# Minibinder variants against a DUF4468 domain-containing protein

The target is a DUF4468 domain-containing protein from Flavobacteriales.

Target sequence: MKKLFLILLLGVSQLSLAQNHKIVTLLNKQLQKEMTHFYDDEERKNFIVTEAFRIDENNILHFGYTIKSYDGGKINVYSKIPLNKIINIGRDHNIYFETLDNDVTETQTHYEKNGNILKKKSEQTHLFSTEINKESYPHRFMKQMDKALKKAGYDIECSY

Starting binder: SALAEAVARLRRDYPRVDVYADGRYAYIKATDEEGDPVYYRLAFDDDGDLLMLGLPFMLADDFLAEIERQR

A model of the two together, with the target as the first chain:
Amino acid sequence: MKKLFLILLLGVSQLSLAQNHKIVTLLNKQLQKEMTHFYDDEERKNFIVTEAFRIDENNILHFGYTIKSYDGGKINVYSKIPLNKIINIGRDHNIYFETLDNDVTETQTHYEKNGNILKKKSEQTHLFSTEINKESYPHRFMKQMDKALKKAGYDIECSY
Amino acid sequence: SALAEAVARLRRDYPRVDVYADGRYAYIKATDEEGDPVYYRLAFDDDGDLLMLGLPFMLADDFLAEIERQR
Repeated sequence: MKKLFLILLLGVSQLSLAQNHKIVTLLNKQLQKEMTHFYDDEERKNFIVTEAFRIDENNILHFGYTIKSYDGGKINVYSKIPLNKIINIGRDHNIYFETLDNDVTETQTHYEKNGNILKKKSEQTHLFSTEINKESYPHRFMKQMDKALKKAGYDIECSY
Repeated sequence: SALAEAVARLRRDYPRVDVYADGRYAYIKATDEEGDPVYYRLAFDDDGDLLMLGLPFMLADDFLAEIERQR
């Protein structure tokens, strides 16, 4: 009885790991496709991925990027979201993951032109932005993401 | 090493990870189960630590040019 229960727990854990990698590969493939094929020269210069999408051992999705700030410096945005806190996939310019209770940790680091840190702020927010925004009809990608999250065992909605 | 750790992290998600290193950079092609690649460039300081704390994307054309340059 205890050995069968342990085997079942190990089997469930391995299934979760197998499905989590699809979430990562879909996100990275879509973002790099957009950066490669749909960004102009200004966008390529001003948007740099500093941490590609990854899921850690605690099932937290990480993503980081730098954008050029208005004053000639840079802003690094680093976002973390527990996958089990996602309630909805939506789009408002960017495709985003939504949480009910501000479960997204977003850290912004503002750099001056000389590279010195001007300020650093962490906050809890309800939306995790993927920065995926170039397709007029992203329904195929959103359907793939919905399927991948549901197969990994996450109970979510998708707002097309 | 920092490279080995980055490669191990990528191999959790990608069935094929090809690494091309030239001392200050590692150029990485990570291929998914559908055969579609994504590209990364890691930069290292003189002590072998990552200059950038992440897995920054590299554009496919830049990757191919660099691999051709190394030939």

All structures and outcomes here are computed predictions, with nothing measured in the laboratory.

## The loop after strand 4

The first variant introduces P56S into the starting binder, the initial template, whose Pro56 only grazes target Val49 and Thr50. The variant ranks far higher and becomes the template. The Ser56 backbone hydrogen-bonds to target Gln32, binder Leu53 gains backbone hydrogen bonds with target Thr50 and Ala52, and binder Tyr40 replaces Tyr14 as the partner of target Asn28. Removing proline's rigid ring probably lets the loop relax and strand 4 pair with the target's strand.

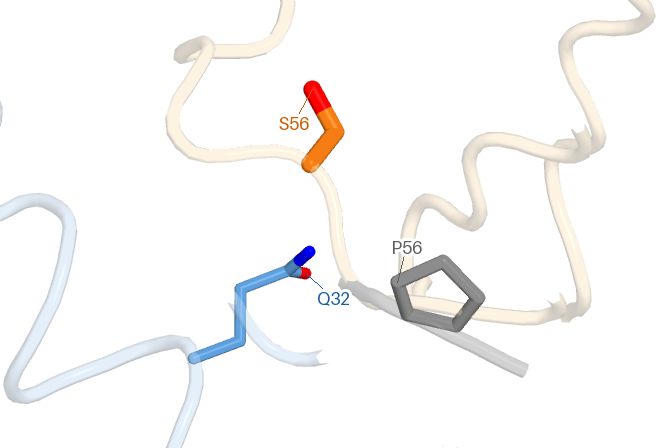
P56S near target Gln32, with the old binder laid onto the new pose (old side chain gray, new one orange, target residues blue). Dashes in these pictures mark polar contacts in a single prediction; the text goes by what most predictions agree on, which may be fewer bonds.

F57P replaces the neighboring Phe57, which rests against target Met35, Tyr39 and Arg44. Predicted affinity is far lower, and the template is kept. The binder can no longer be placed reliably. In this background, losing the aromatic ring or restricting the loop's backbone may be the cause.

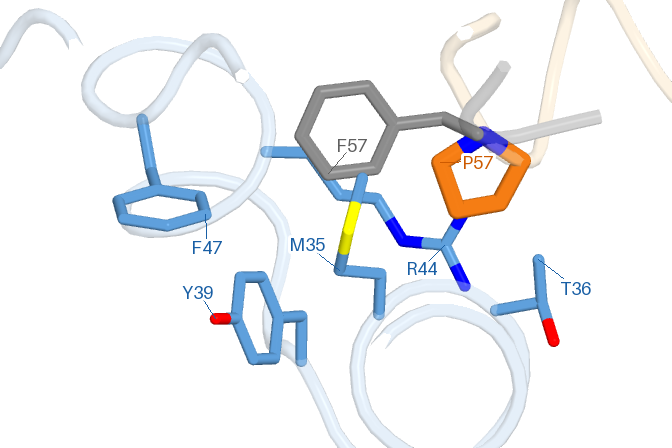
F57P laid onto the template's pose, with target Met35, Tyr39 and Arg44.

## Helix 1 and loop position 58

In helix 1, D13Y replaces an aspartate that lies against target His21 and Val24. The variant comes out behind in the prediction and is set aside. Tyr13 keeps those contacts, reaches target Arg54 and hydrogen-bonds to the backbone of target Ile55. However, binder Asp32 leaves target Thr25 and binder Glu33 loses its hydrogen bond to target His21, suggesting that the larger ring fits at the expense of other contacts.

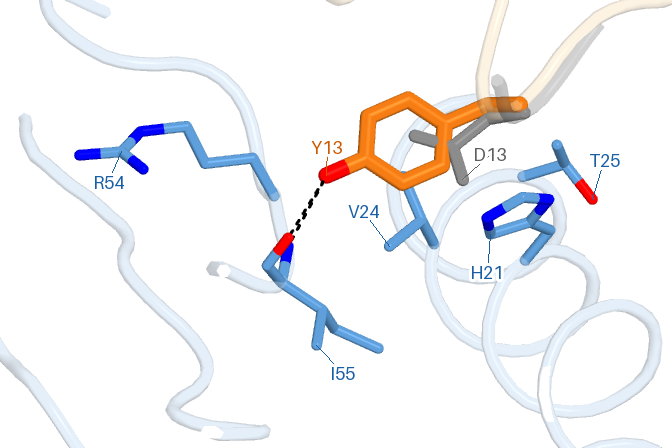
D13Y with target His21, Val24, Arg54 and Ile55.

R9D and R12N together remove two arginines from the same helix. Arg9 forms a salt bridge with target Glu51, though close to the like charge of target Arg54, while Arg12 skims target His21 and Glu57. The pair is predicted to impair binding severely and is dropped. No dependable pose emerges. An aspartate facing Glu51 could be repelled, but the two mutations' effects cannot be separated.

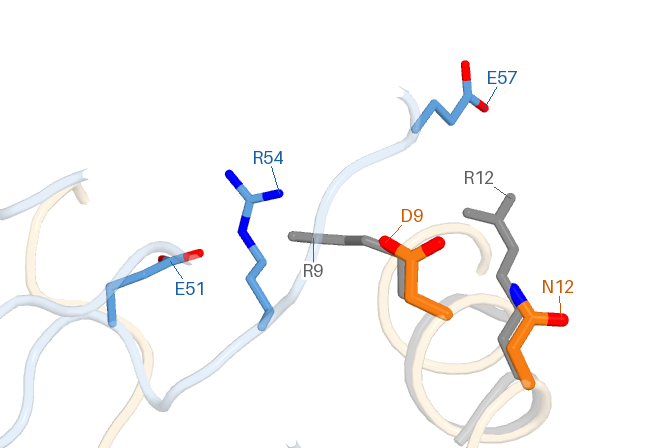
R9D and R12N laid onto the template's pose, with target Glu51, Arg54 and Glu57.

M58S shortens a loop methionine that has only marginal contact with target Thr36. The ranking is essentially unchanged, and Met58 stays. Ser58 finds no lasting partner, although the backbone of binder Phe57 gains a hydrogen bond to Thr36. The methionine side chain appears to contribute little.

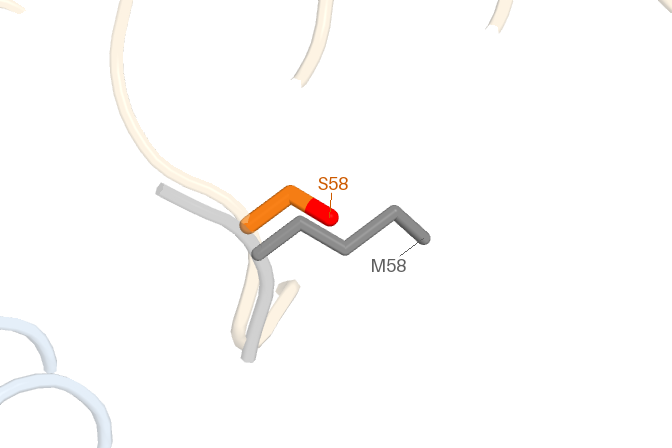
M58S, with no target residue close enough to be drawn.

## Strands 3 and 4

Y39T alters binder Tyr39, which leans on target Gln32 and hydrogen-bonds to it through the backbone. This variant ranks far worse and is not retained. Its position on the target is uncertain. Since threonine could offer the same backbone bond, the ring itself probably matters, either for packing or for holding strand 3 in shape.

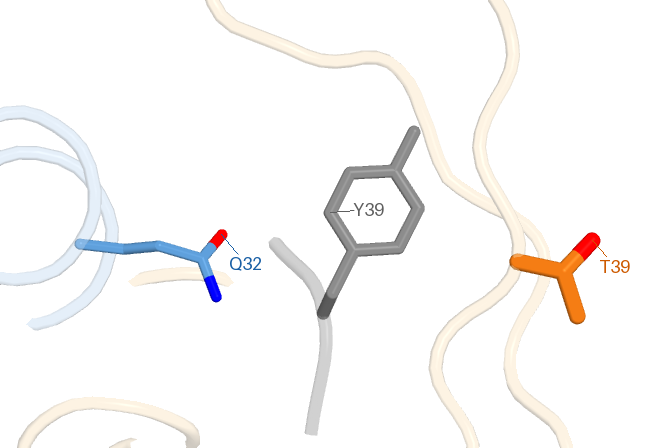
Y39T laid onto the template's pose, beside target Gln32.

L53V changes the strand 4 residue whose backbone pairs with target Thr50 and Ala52. Predicted affinity is much lower, so Leu53 is kept. Val53 merely brushes target Thr50 and Glu51, and the links from binder Arg9 to target Glu51 and from binder Ser56 to target Gln32 disappear. Valine generally suits strands, but its shorter, β-branched side chain may seat this one poorly for pairing.

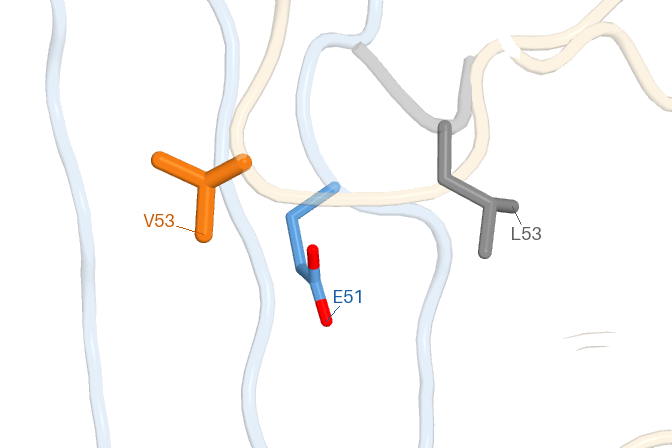
L53V near target Glu51, with the old binder laid onto the new pose.

G54T adds a side chain at Gly54, which lightly contacts target Val49, Thr50 and Ala52. The variant falls far behind in the prediction and is discarded. Thr54 packs against Val49, but binder Leu53 loses its backbone bond to Thr50 and binder Phe57 leaves target Arg44. The added bulk probably wedges the paired strands apart.

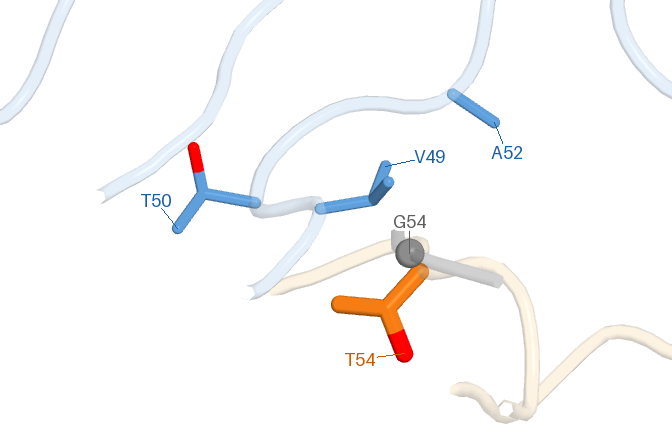
G54T with target Val49, Thr50 and Ala52.

On strand 3, Y40T replaces a tyrosine that hydrogen-bonds to target Asn28 and covers target Ala52. It ranks far lower, leaving the template unchanged. The prediction settles on no clear binding mode. Threonine also has a hydroxyl, but is probably too short to reach Asn28 or fill the ring's space over Ala52.

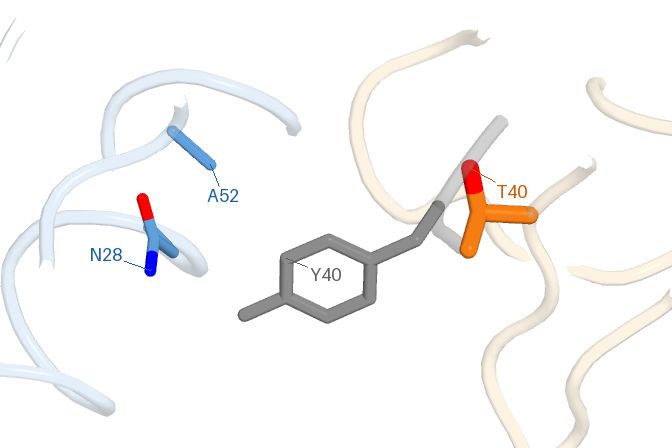
Y40T laid onto the template's pose, with target Asn28 and Ala52.

The next variant combines P37E and L55I. Pro37 hardly meets target Gln32, whereas Leu55 nestles among target Asn28, Leu31, Met35, Val49 and Ala52. The combination is predicted to impair binding greatly, and neither mutation is kept. The modelled complex is unreliable. Isoleucine may fit the largely hydrophobic patch badly, or Pro37 may help shape strand 3; this variant cannot tell these apart.

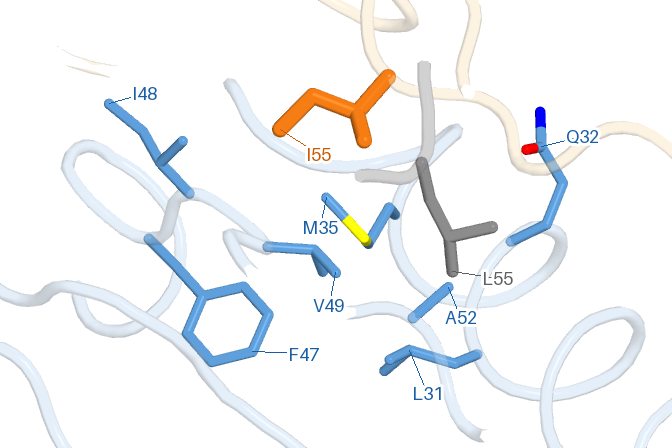
L55I with target Leu31, Met35, Val49 and Ala52.

## The loops and strand 3 along the target helix

M58N returns to the methionine at the fringe of target Thr36. The variant ranks about level with the template, which stays. Like serine, asparagine makes no persistent target contact here, supporting the view that position 58 is peripheral.

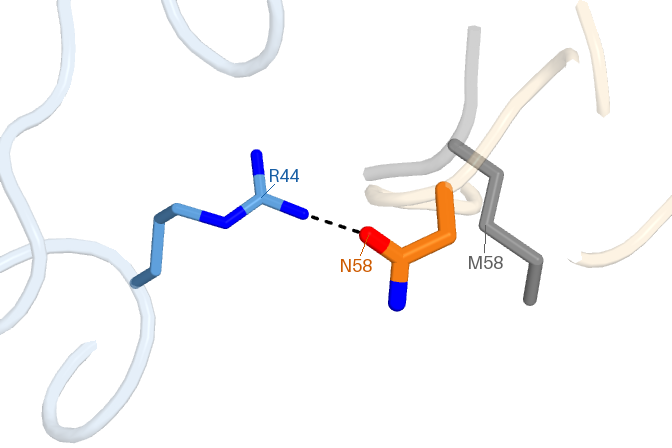
M58N with target Arg44.

Y14N and F57Q exchange two aromatic loop residues for amides. Tyr14 sits against target Thr25, and Phe57 against target Met35, Tyr39 and Arg44. The double mutant comes out far behind in the prediction and is dropped. With no trustworthy pose, lost aromatic packing is a plausible cause, but it cannot be assigned to either site.

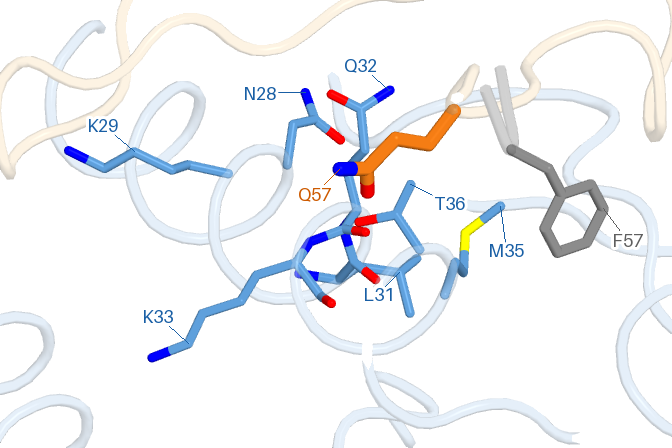
F57Q laid onto the template's pose, with target residues including Gln32, Met35 and Thr36.

Another variant pairs Y40F with F57P. In the template, Tyr40 bonds to target Asn28 and covers target Ala52, while Phe57 meets target Met35, Tyr39 and Arg44. This variant ranks better, and both mutations enter the template. Phe40 still covers Ala52, binder Tyr14 regains its hydrogen bond to Asn28, and Pro57 only grazes target Met35 and Thr36.

Because F57P alone ranks far worse, Y40F accounts for the difference when Pro57 is present, although its effect alone is untested. Removing the hydroxyl may free Asn28 for Tyr14 while preserving the ring that Y40T lacks.

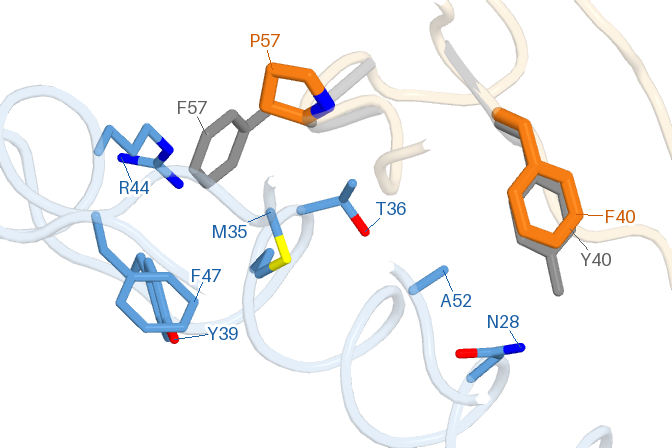
Y40F and F57P with target Asn28, Met35, Thr36 and Ala52.

V38R places a long, charged side chain where Val38 fits against target Asn28 and Lys29. Predicted affinity is far lower than for the new template, and Val38 stays. No well-defined complex results. Arginine probably crowds the target helix and brings positive charge close to Lys29.

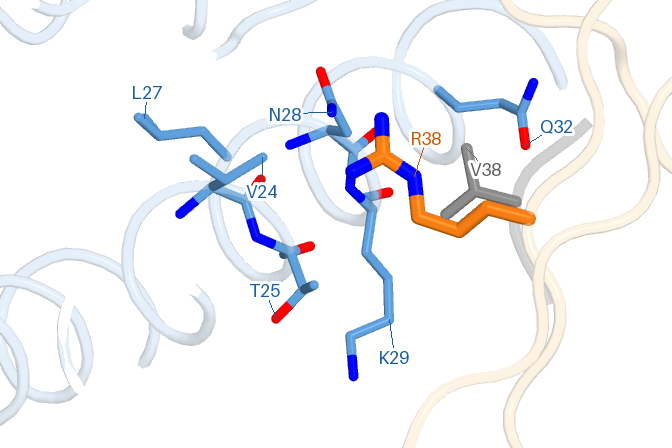
V38R laid onto the template's pose, with target Thr25, Asn28, Lys29 and Gln32.

Y14N, now on its own, replaces the tyrosine that contacts target Thr25 and hydrogen-bonds to target Asn28. The variant ranks much lower and is not carried forward. Its docking is uncertain. Asparagine can form hydrogen bonds, but likely lacks the reach and flat surface to serve both target residues.

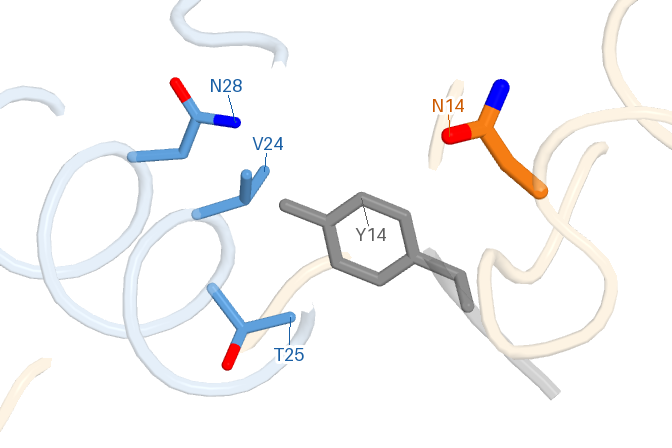
Y14N laid onto the template's pose, with target Val24, Thr25 and Asn28.

D36Y substitutes an aspartate that lies along target Lys29 and forms a salt bridge with it. The mutation is predicted to impair binding sharply, so Asp36 remains. The binder adopts no convincing pose. Tyrosine cannot supply the negative charge, which suggests that pairing with Lys29 is important, though added bulk may also contribute.

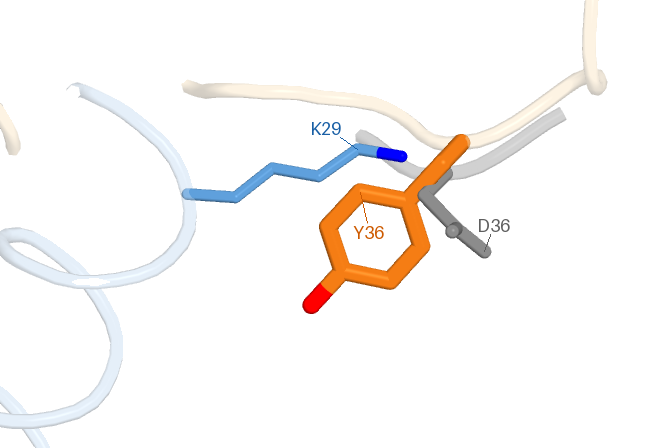
D36Y beside target Lys29.

V38F puts an aromatic ring in place of the valine facing target Asn28 and Lys29. It ranks far worse, and the template is retained. Phe38 keeps both contacts and adds target Thr25, but packing is lost between binder Tyr39 and target Gln32, and between binder Leu55 and target Met35. Taken with V38R, this points to a size limit at position 38, regardless of charge.

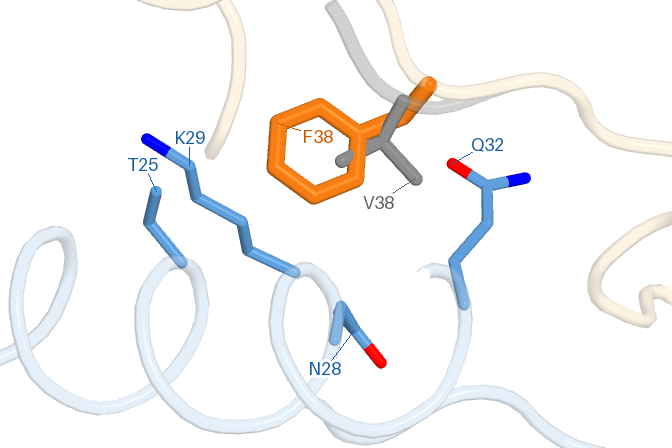
V38F with target Thr25, Asn28, Lys29 and Gln32.

## The hydrophobic patch and helix 2

L55K introduces a charge at the leucine surrounded by target Asn28, Leu31, Met35, Val49 and Ala52. The prediction puts this variant far behind, and Leu55 is kept. No reliable arrangement of the two chains is found. Burying lysine's charge among mostly nonpolar side chains is the likely penalty.

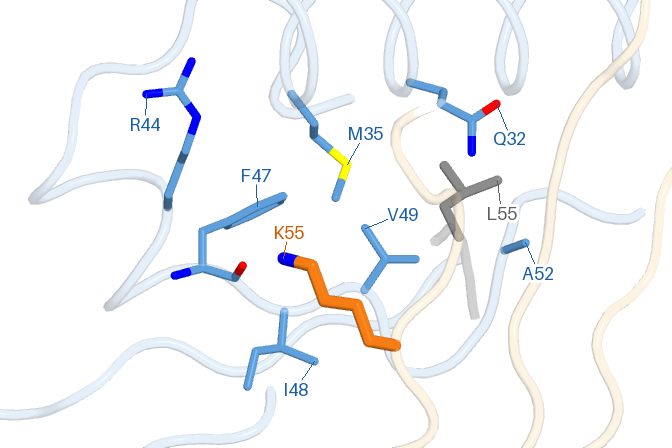
L55K laid onto the template's pose, with target Met35, Val49 and Ala52.

In helix 2, F63I changes a phenylalanine that has no sustained contact with the target. It is predicted to improve binding and joins the template. Ile63 also stays clear of the target, while binder Leu59 takes over from binder Tyr39 in packing against target Gln32. Repacking within the binder may shift the loop, but the contacts do not clearly explain the gain.

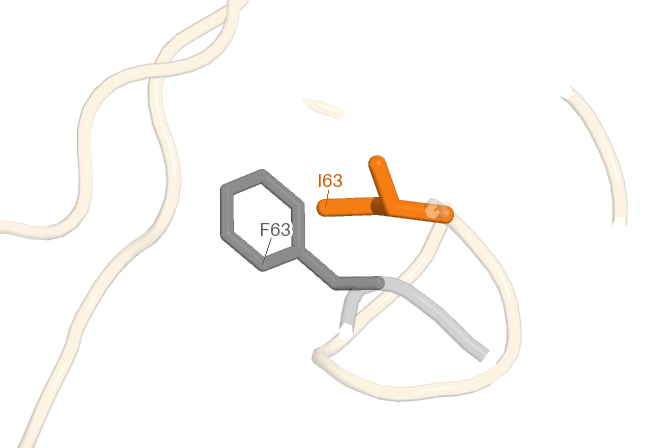
F63I, with no target residue close enough to be drawn.

## The whole interface

The best design carries Y40F, P56S, F57P and F63I. It ranks far higher than the starting binder, and its interface is predicted with confidence.

Final binder: SALAEAVARLRRDYPRVDVYADGRYAYIKATDEEGDPVYFRLAFDDDGDLLMLGLSPMLADDILAEIERQR

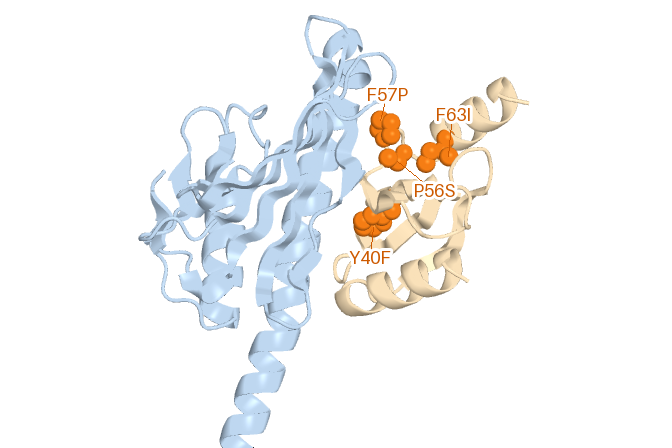
The final complex, with the target pale blue, the binder pale orange and side chains that differ from the start as orange spheres.

The predictions favor a binder that pairs strand 4 with the backbone of target Thr50 and Ala52 while covering the adjacent helix. The preferred strand has leucine at 53, glycine at 54 and leucine at 55, the last filling the patch around target Leu31, Met35 and Val49. Serine is favored over proline at 56, where the backbone, like that of binder Tyr39, bonds to target Gln32.

Along the target helix, the predictions favor a compact valine at 38, tyrosine at 39, and tyrosine at 14 to reach target Thr25 and Asn28. Position 40 calls for an aromatic ring over target Ala52, with phenylalanine preferred when 57 is proline. Acidic binder residues complement the target's lysines, with Asp32 and Asp36 meeting Lys29 and Glu34 meeting Lys22, although only Asp36 is tested by mutation. Position 58 tolerates small polar residues, and isoleucine is preferred to phenylalanine at 63.

The predictions disfavor extra bulk at binder positions 13, 38 and 54, valine at 53, lysine at 55, tyrosine at 36, and small polar replacements for the rings at 14, 39 and 40. They also disfavor R9D with R12N, and P37E with L55I. Larger side chains that gain contacts while displacing existing ones consistently rank lower.